# Antibody Fv design against a Bradyrhizobium DUF6894 domain-containing protein

Target sequence: MSRFFFDLFFDRYVVLDPGGMLFEYPTSAAAAADELARHLLLMRSELRNSGSWIRVRDERRREVYRSSIDPDAAGGSTT

Starting Fv, numbered sequentially along each chain: VH: QVQLVQSGAEVKKPGSSVKVSCKASGGSIRGYPIGWVRQAPGQGLEWMGVIVEQEGLLDYPQRFQGRVTITADESTATAYMELRSLRSDDTAVYYCARQKDEYVIFQYFEYWGQGTLVTVSS VL: DIQMTQSPSSLSASVGDRVTITCRASDMVFNYLNWYQHKPGEAPKLLIYSADILQTGVPSRFSGSGSGTDFTLTINNLQPEDFATYYCQQQFFLIVSFGGGTKVEIK

Folding the sequences together gives this model.
Amino acid sequence: MSRFFFDLFFDRYVVLDPGGMLFEYPTSAAAAADELARHLLLMRSELRNSGSWIRVRDERRREVYRSSIDPDAAGGSTT
Amino acid sequence: QVQLVQSGAEVKKPGSSVKVSCKASGGSIRGYPIGWVRQAPGQGLEWMGVIVEQEGLLDYPQRFQGRVTITADESTATAYMELRSLRSDDTAVYYCARQKDEYVIFQYFEYWGQGTLVTVSS
Amino acid sequence: DIQMTQSPSSLSASVGDRVTITCRASDMVFNYLNWYQHKPGEAPKLLIYSADILQTGVPSRFSGSGSGTDFTLTINNLQPEDFATYYCQQQFFLIVSFGGGTKVEIK
Repeated sequence: MSRFFFDLFFDRYVVLDPGGMLFEYPTSAAAAADELARHLLLMRSELRNSGSWIRVRDERRREVYRSSIDPDAAGGSTT
Repeated sequence: QVQLVQSGAEVKKPGSSVKVSCKASGGSIRGYPIGWVRQAPGQGLEWMGVIVEQEGLLDYPQRFQGRVTITADESTATAYMELRSLRSDDTAVYYCARQKDEYVIFQYFEYWGQGTLVTVSS
Repeated sequence: DIQMTQSPSSLSASVGDRVTITCRASDMVFNYLNWYQHKPGEAPKLLIYSADILQTGVPSRFSGSGSGTDFTLTINNLQPEDFATYYCQQQFFLIVSFGGGTKVEIK
């Protein structure tokens, strides 16, 4: 069980997660980030085509995962 | 610490407009979200909208679309809320509010102005 | 838009009581839920942010809990200065909604 923090990057702005959430594994936190990104895209149309993402940080403030918001907006390229 | 100082109370007639100012004393508004909230007598807090910088992001609740304009002037560290086509039920105390940190899209409001009473009567 | 439903709308309690206020979101807000105290003639005051984090300078008799859609503010050992109206507030990016408020009255 460790705490992971989910920050939103949009344009030049950051929404920091001051509280974080507890997960047993980093892969569980990564799955939660993907769910948060999906939910944000459904709720906020201005995030479409914005190149935004969710950064997952661990307790040492290190980035351990990213989830792109609206990944299909990257111009149809697959990678 | 930052203080938000609002313009003084106003008495307005129905159909007119009001523009309330909110100045960040001793500081800048650049990069700080400024939100607006009102409370009518006997009512709860009502969200009116937010601005981030003078050229930046804006959001208004649907019920205020077309009647409210929120602006900012970074050179004077002042945000403004203008409400048009005033009705008697727009009588309320109007507050501005700000986050602690710049360039962080806010999750809460820590600093609040003192409030501006706007009375709309014939 | 996310609707925030608070209950109760008002309550009466005695000094020393434990008070519980609930807030329900119409859609998932994760932990992005704040609590404010508002007294007549004063600006609102932030008590709790991110559902359960106590703001600096707020007495520890206040606590928050919940995530997702159901949230609770608890006041232990109610004091005379806690007579106020309490609001939950979600903020998800730029979308902000307040609950209808809960007025806490001292018996």

All structures and effects on binding described here are computed, so they are plausible estimates rather than measurements.

## The target's strand and loop at residues 13–21

Light-chain I53N is predicted to be harmless, with no real change from the starting design, which is the initial reference. Ile53 in CDR-L2 rests against target Gly19, whereas asparagine only grazes it. This hydrophobic contact seems to contribute little, and the mutation is not kept.

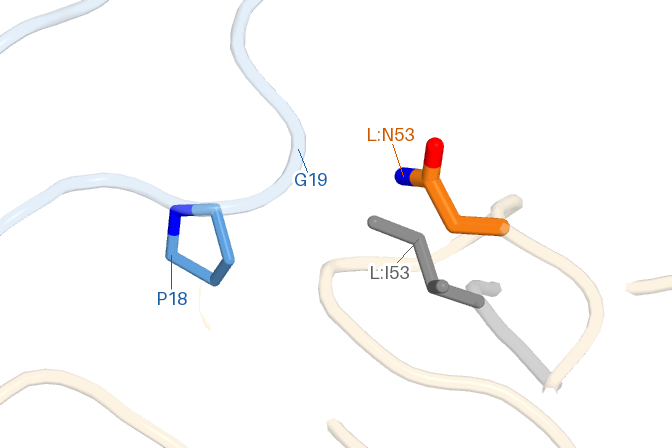
Light-chain I53N beside target Pro18 and Gly19, with the old side chain gray, the new one orange and the target's residues blue. Only one of the repeated predictions is pictured each time, with dashes for its possible hydrogen bonds; only those that persist from model to model count as bonds in the text.

Heavy-chain I105K is predicted to be very harmful. Ile105 in CDR-H3 lies against target Tyr13 and Val15, and its backbone hydrogen-bonds to that of target Val14. The mutant cannot be placed with confidence, so its contacts are unknown, but a charged lysine is probably a poor match for this nonpolar strand surface.

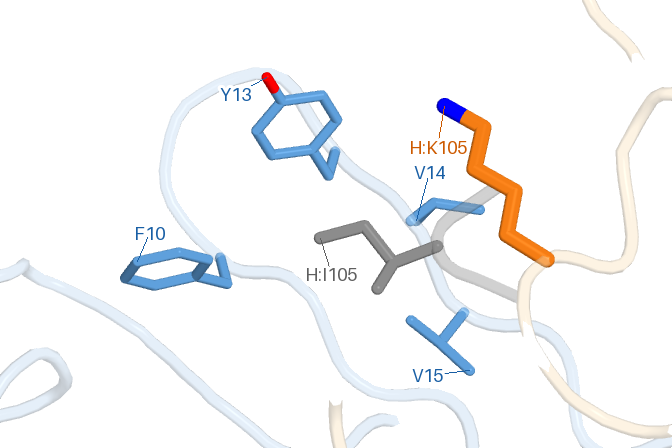
Heavy-chain I105K with target Phe10, Tyr13, Val14 and Val15.

## CDR-L1, CDR-H2 and their neighbors

For light-chain F30Y, the prediction is harmless, with essentially no change. Phe30 in CDR-L1 covers Leu36 and His39 on the target's helix; tyrosine keeps Leu36 and trades His39 for Met21. Elsewhere, heavy-chain Tyr103 reaches target Arg12 and Tyr13, heavy-chain Leu57 leaves Tyr13, and heavy-chain Arg30 comes near the like-charged Arg12. Either aromatic ring seems acceptable, and the reference keeps phenylalanine.

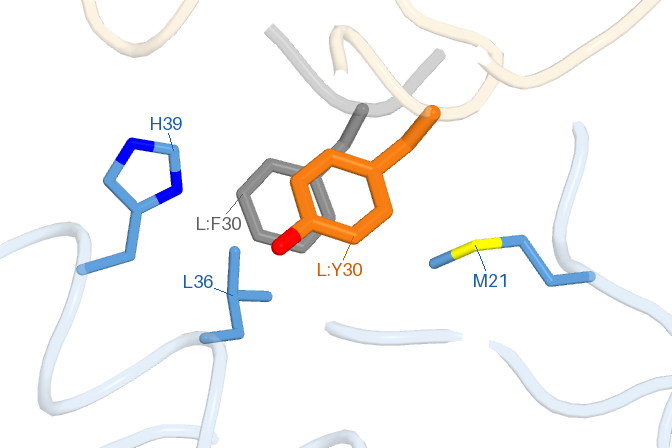
Light-chain F30Y with target Met21, Leu36 and His39.

Heavy-chain V52Y/E55D/I105T with light-chain I53S is predicted to be strongly harmful. In the reference, heavy-chain Val52 and Ile105 both touch target Tyr13, while heavy-chain Glu55 and light-chain Ile53 lie by target Arg12 and Gly19, respectively. The mutant has no reliable pose. Crowding by Tyr52 or the smaller, polar Thr105 could be responsible, but neither is isolated.

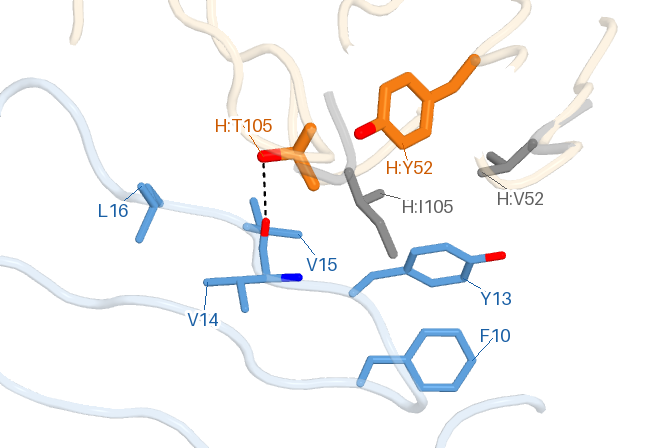
Heavy-chain I105T/V52Y with target Phe10 and Tyr13 through Leu16.

Combining heavy-chain L57Y/D59F with light-chain Y32M/Y49F is predicted to be harmful. Heavy-chain Leu57 normally meets target Phe10 and Tyr13, and Asp59 sits near target Arg44. Light-chain Tyr32 brushes target Phe6 and Leu36, and Tyr49 rests on target Pro18. Removing an acid near an arginine may cost something, but the mutant's placement is too uncertain to tell.

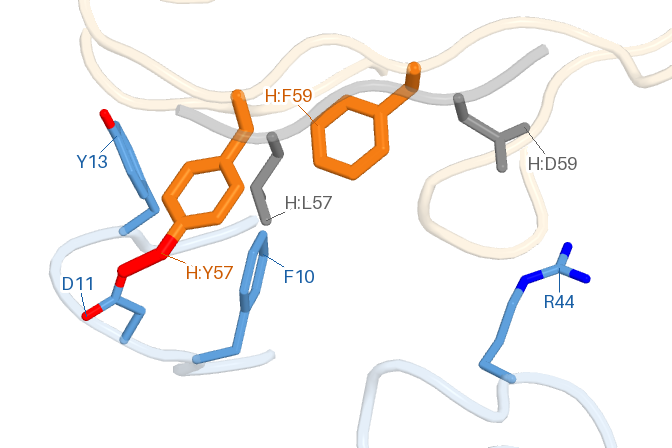
Heavy-chain L57Y/D59F with target Phe10, Asp11, Tyr13 and Arg44.

Light-chain N31H is predicted to be helpful and becomes the reference. Asn31 in CDR-L1 hardly reaches target Asp17 and Gly20. Histidine hydrogen-bonds to Asp17 and lies against that residue, Gly20 and Met21. Its ring offers both a hydrogen-bond donor and a broader surface, which apparently outweighs the loss of contact between heavy-chain Val52 and target Tyr13.

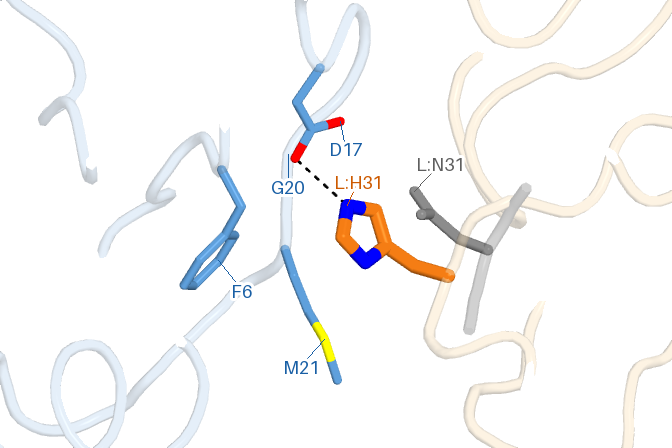
Light-chain N31H with target Phe6, Asp17, Gly20 and Met21.

Heavy-chain E55F is predicted to be harmful. Glu55 in CDR-H2 has no lasting partner in this reference, while phenylalanine reaches target Tyr13, and heavy-chain Asp59 gains a salt bridge to target Arg44. However, light-chain Met28 loses its backbone hydrogen bond to target His39. A small shift in the pose may offset the gains, though the contacts do not clearly explain the result.

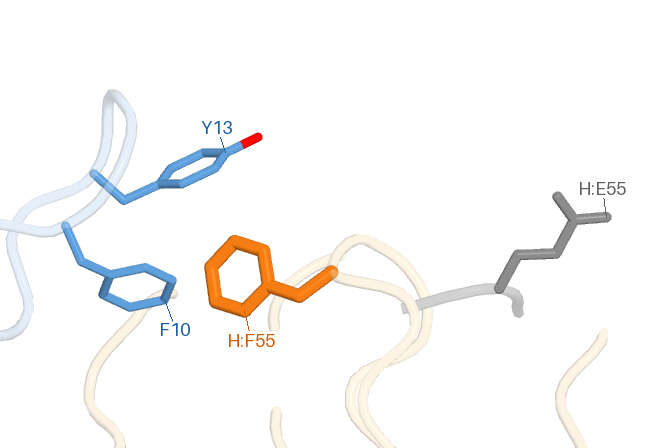
Heavy-chain E55F with target Phe10 and Tyr13, the old binder laid onto the new pose.

With light-chain F30D, the predicted effect is very harmful. Phe30 now spans target Glu35, Leu36 and His39, whereas aspartate only skims Leu36, and the hydrogen bond from light-chain Met28 to His39 disappears. New contacts from heavy-chain Val52 and Tyr103 to the target's strand do not compensate. Since tyrosine is tolerated, the likely problems are the missing ring and a negative charge near target Glu35.

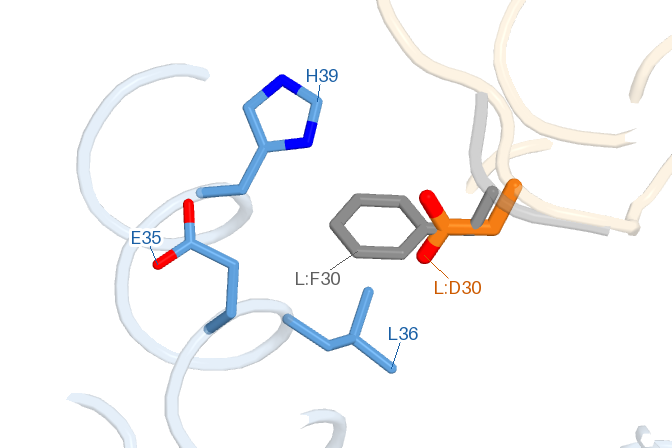
Light-chain F30D with target Glu35, Leu36 and His39.

## The CDR3 loops and surrounding positions

Heavy-chain D59Y with light-chain F30Y/Y49Q/F92Q is predicted to be severely harmful. The mutations affect heavy-chain Asp59 near target Arg44, light-chain Phe30 on the target's helix, and light-chain Tyr49 on target Pro18. They also replace Phe92 in CDR-L3, which covers target Leu36, His39, Leu40 and Met43. No dependable pose emerges. F30Y alone is neutral in the starting design, so suspicion falls on the others, particularly polar glutamine on that largely hydrophobic patch.

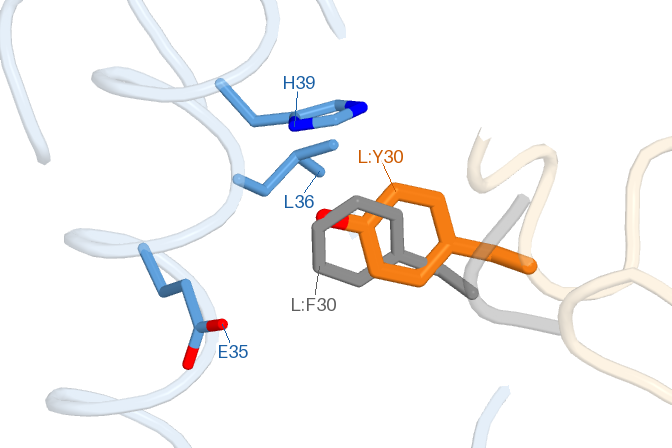
Light-chain F30Y with target Glu35, Leu36 and His39.

The mutant carrying heavy-chain I105A and light-chain H31M/D52K/F93H is predicted to be very harmful. In the reference, heavy-chain Ile105 contacts target Phe10 and Val15, and light-chain Phe93 contacts both, plus target Leu8 and Arg44. Light-chain His31 hydrogen-bonds to target Asp17, and Asp52 pairs with target Arg3. Shrinking a hydrophobic side chain, removing a donor or reversing a charge could each hurt; the unresolved pose cannot separate them.

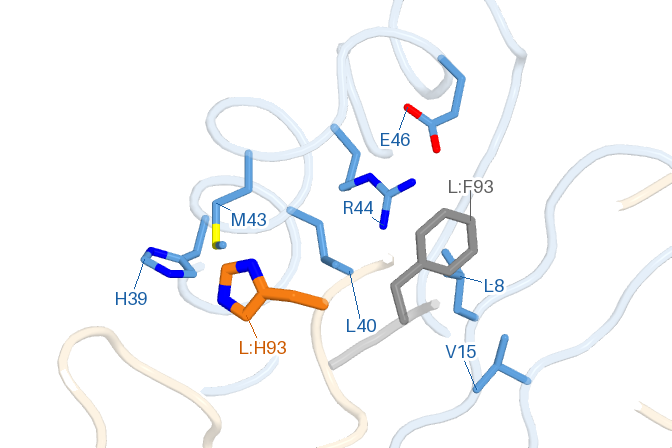
Light-chain F93H with target Leu8, Val15, His39, Leu40, Met43, Arg44 and Glu46, the mutant laid onto the earlier design's pose.

Heavy-chain V104S/I105L with light-chain Y32F/F92L is predicted to be very helpful, and all four mutations enter the reference. On the heavy chain, Ser104 keeps valine's contact with target Leu16 and adds a hydrogen bond to its backbone. Leu105 moves from target Phe10 and Val15 to Tyr13, preserving the backbone bond to Val14.

On the light chain, Phe32 gives up tyrosine's hydrogen bond to the target Phe6 backbone, keeps target Leu36 and gains Asp17, while His31 now touches Phe6. Leu92 retains target Leu40 and Met43 but releases Leu36 and His39. The side chains may simply fit together better, and no single mutation can take the credit.

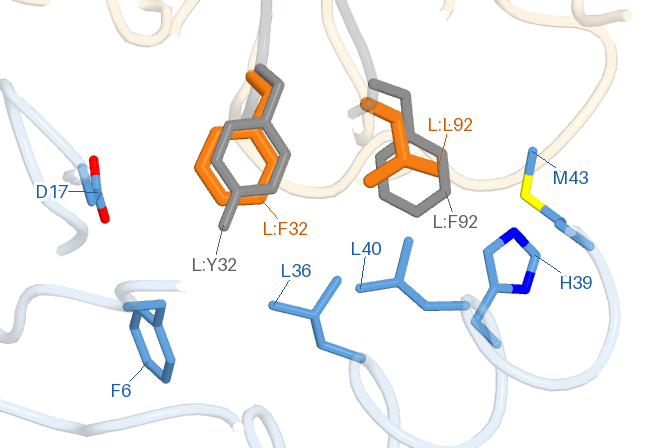
Light-chain F92L/Y32F with target Phe6, Asp17, Leu36, His39, Leu40 and Met43.

Light-chain F93Q is predicted to be strongly harmful. Phe93 in CDR-L3 sits among target Leu8, Phe10, Arg44 and Leu47, whereas glutamine makes only glancing contact with target Met43 and Arg44. A flexible amide apparently cannot replace a large nonpolar ring in this pocket.

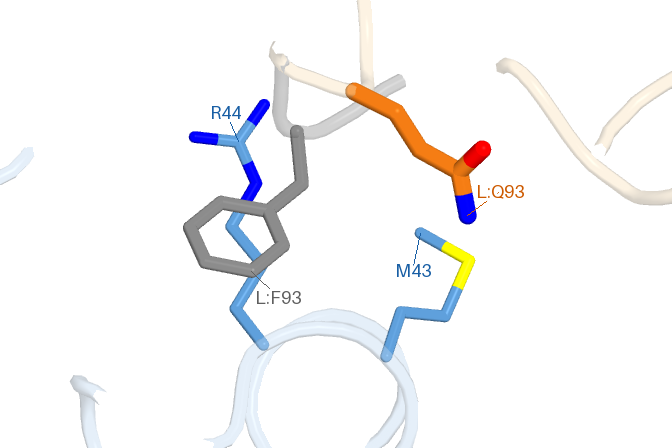
Light-chain F93Q with target Met43 and Arg44, the old binder laid onto the new pose.

For heavy-chain Y103F/Y108P with light-chain S50Y/L94N, the prediction is very harmful. Heavy-chain Tyr103 and light-chain Leu94 lightly touch target Val14 and Arg44, respectively. Heavy-chain Tyr108 rests on target Pro18, and light-chain Ser50 hydrogen-bonds to the target Gly19 backbone. Proline might distort CDR-H3, or tyrosine might crowd the target's loop, but without a trustworthy pose both remain guesses.

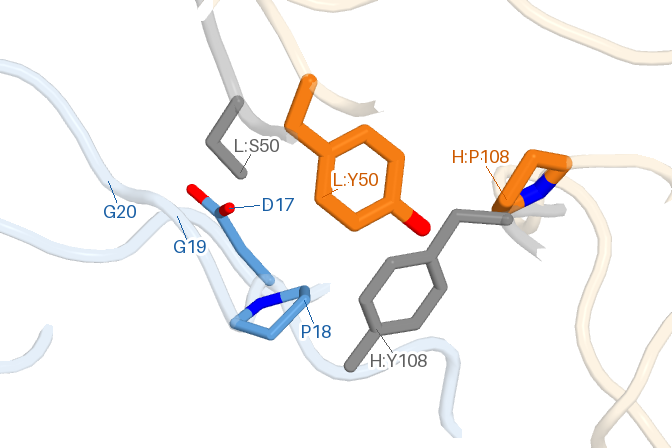
Light-chain S50Y and heavy-chain Y108P with target Asp17 through Gly20.

Heavy-chain F106V with light-chain F30Y/F93S/I95Q is predicted to be severely harmful. Heavy-chain Val106 keeps target Val15 and Pro18, and light-chain Tyr30 keeps the helix contacts. In contrast, light-chain Ser93 leaves the pocket, Gln95 loses isoleucine's contact with target Arg44, and Ser67 parts from target Met21. The loss of nonpolar bulk in CDR-L3 is the likeliest cause, consistent with F93Q.

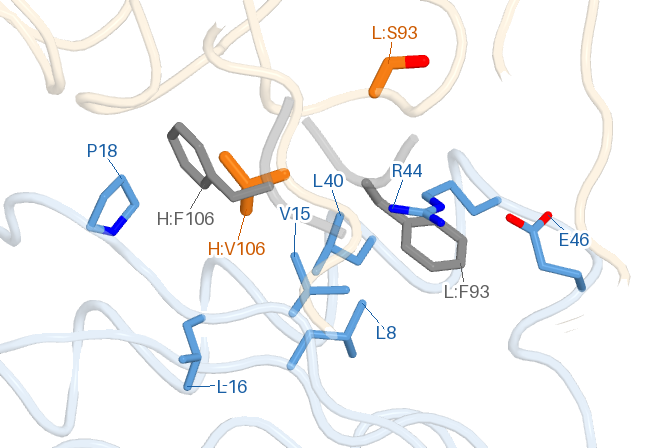
Light-chain F93S and heavy-chain F106V with target Leu8, Val15, Leu16, Pro18, Leu40, Arg44 and Glu46.

Light-chain L92A is predicted to be very harmful. Leucine lies against target Leu40 and Met43, while alanine scarcely reaches target Met43 and Arg44. Other contacts go too: heavy-chain Ser104 against target Leu16, light-chain Ile2 against Met43, and light-chain Phe32 against target Asp17. A methyl group seems too small to keep the interface seated.

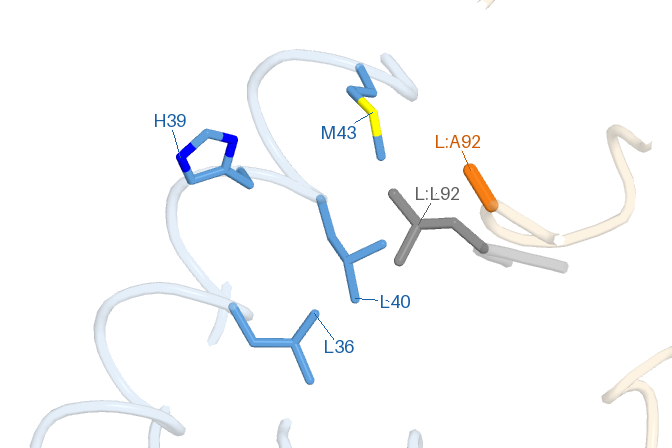
Light-chain L92A with target Leu36, His39, Leu40 and Met43.

Heavy-chain R30S/E55F/S104V with light-chain L92F is predicted to be strongly harmful. Heavy-chain position 30 has no stable contact either way, and Phe55 trades a faint contact with target Arg12 for Tyr13. Heavy-chain Val104 moves to target Pro18, losing serine's hydrogen bond to Leu16. Light-chain Phe92 regains target Leu36 and His39, yet light-chain Met28 loses its hydrogen bond to His39. Because E55F is unfavorable alone in an earlier reference, the two reversions cannot be blamed with certainty.

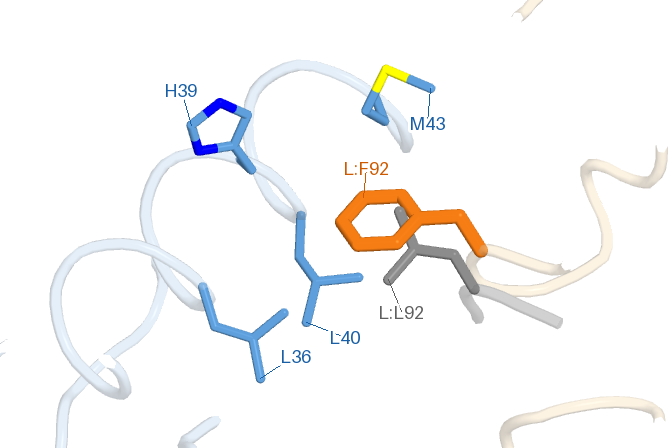
Light-chain L92F with target Leu36, His39, Leu40 and Met43.

## CDR-L2 and target Arg3

Light-chain D52G is predicted to be harmless, making no appreciable difference, and is not kept. Glycine loses aspartate's salt bridge to target Arg3, while heavy-chain Gln107 replaces Phe106 against target Pro18. The salt bridge appears dispensable, perhaps because water competes for both charges.

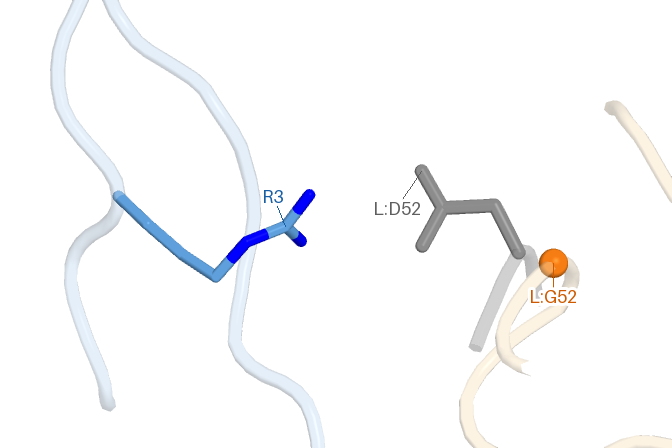
Light-chain D52G with target Arg3.

## What the target wants from a binder

The best design carries heavy-chain V104S/I105L and light-chain N31H/Y32F/F92L. It is predicted to be much better than the start, with moderate confidence in its interface.

Final sequence: VH: QVQLVQSGAEVKKPGSSVKVSCKASGGSIRGYPIGWVRQAPGQGLEWMGVIVEQEGLLDYPQRFQGRVTITADESTATAYMELRSLRSDDTAVYYCARQKDEYSLFQYFEYWGQGTLVTVSS VL: DIQMTQSPSSLSASVGDRVTITCRASDMVFHFLNWYQHKPGEAPKLLIYSADILQTGVPSRFSGSGSGTDFTLTINNLQPEDFATYYCQQQLFLIVSFGGGTKVEIK

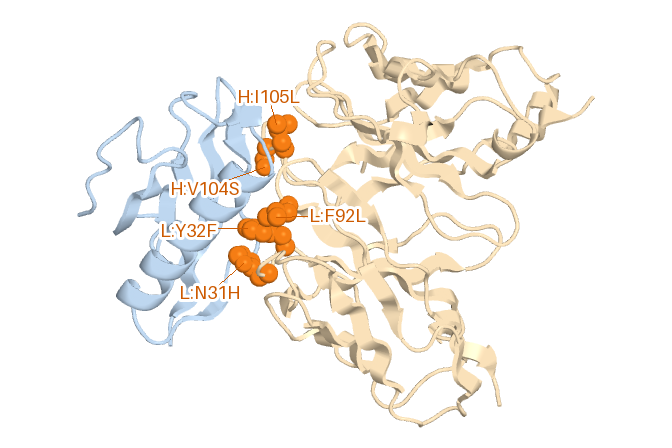
The final complex, with the target pale blue, the binder pale orange and side chains that differ from the start shown as orange spheres.

On the target's helical face and the adjoining pocket, the predictions favor substantial nonpolar light-chain residues. These are an aromatic ring at position 30 against target Leu36, leucine at 92 against target Leu40 and Met43, and phenylalanine at 93 among target Leu8, Phe10, Arg44 and Leu47.

Along the target's strand and loop, they favor an aliphatic side chain at heavy-chain 105, with its backbone paired to target Val14, and histidine at light-chain 31 for target Asp17. Heavy-chain Ser104 and light-chain Phe32 are supported only as part of a combination, as is the choice of leucine at light-chain 92 and heavy-chain 105. Light-chain positions 52 and 53 appear tolerant.

The predictions argue against lysine at heavy-chain 105, aspartate at light-chain 30, alanine at light-chain 92 and polar replacements at light-chain 93. They also disfavor phenylalanine at heavy-chain 55, despite the extra contact it makes.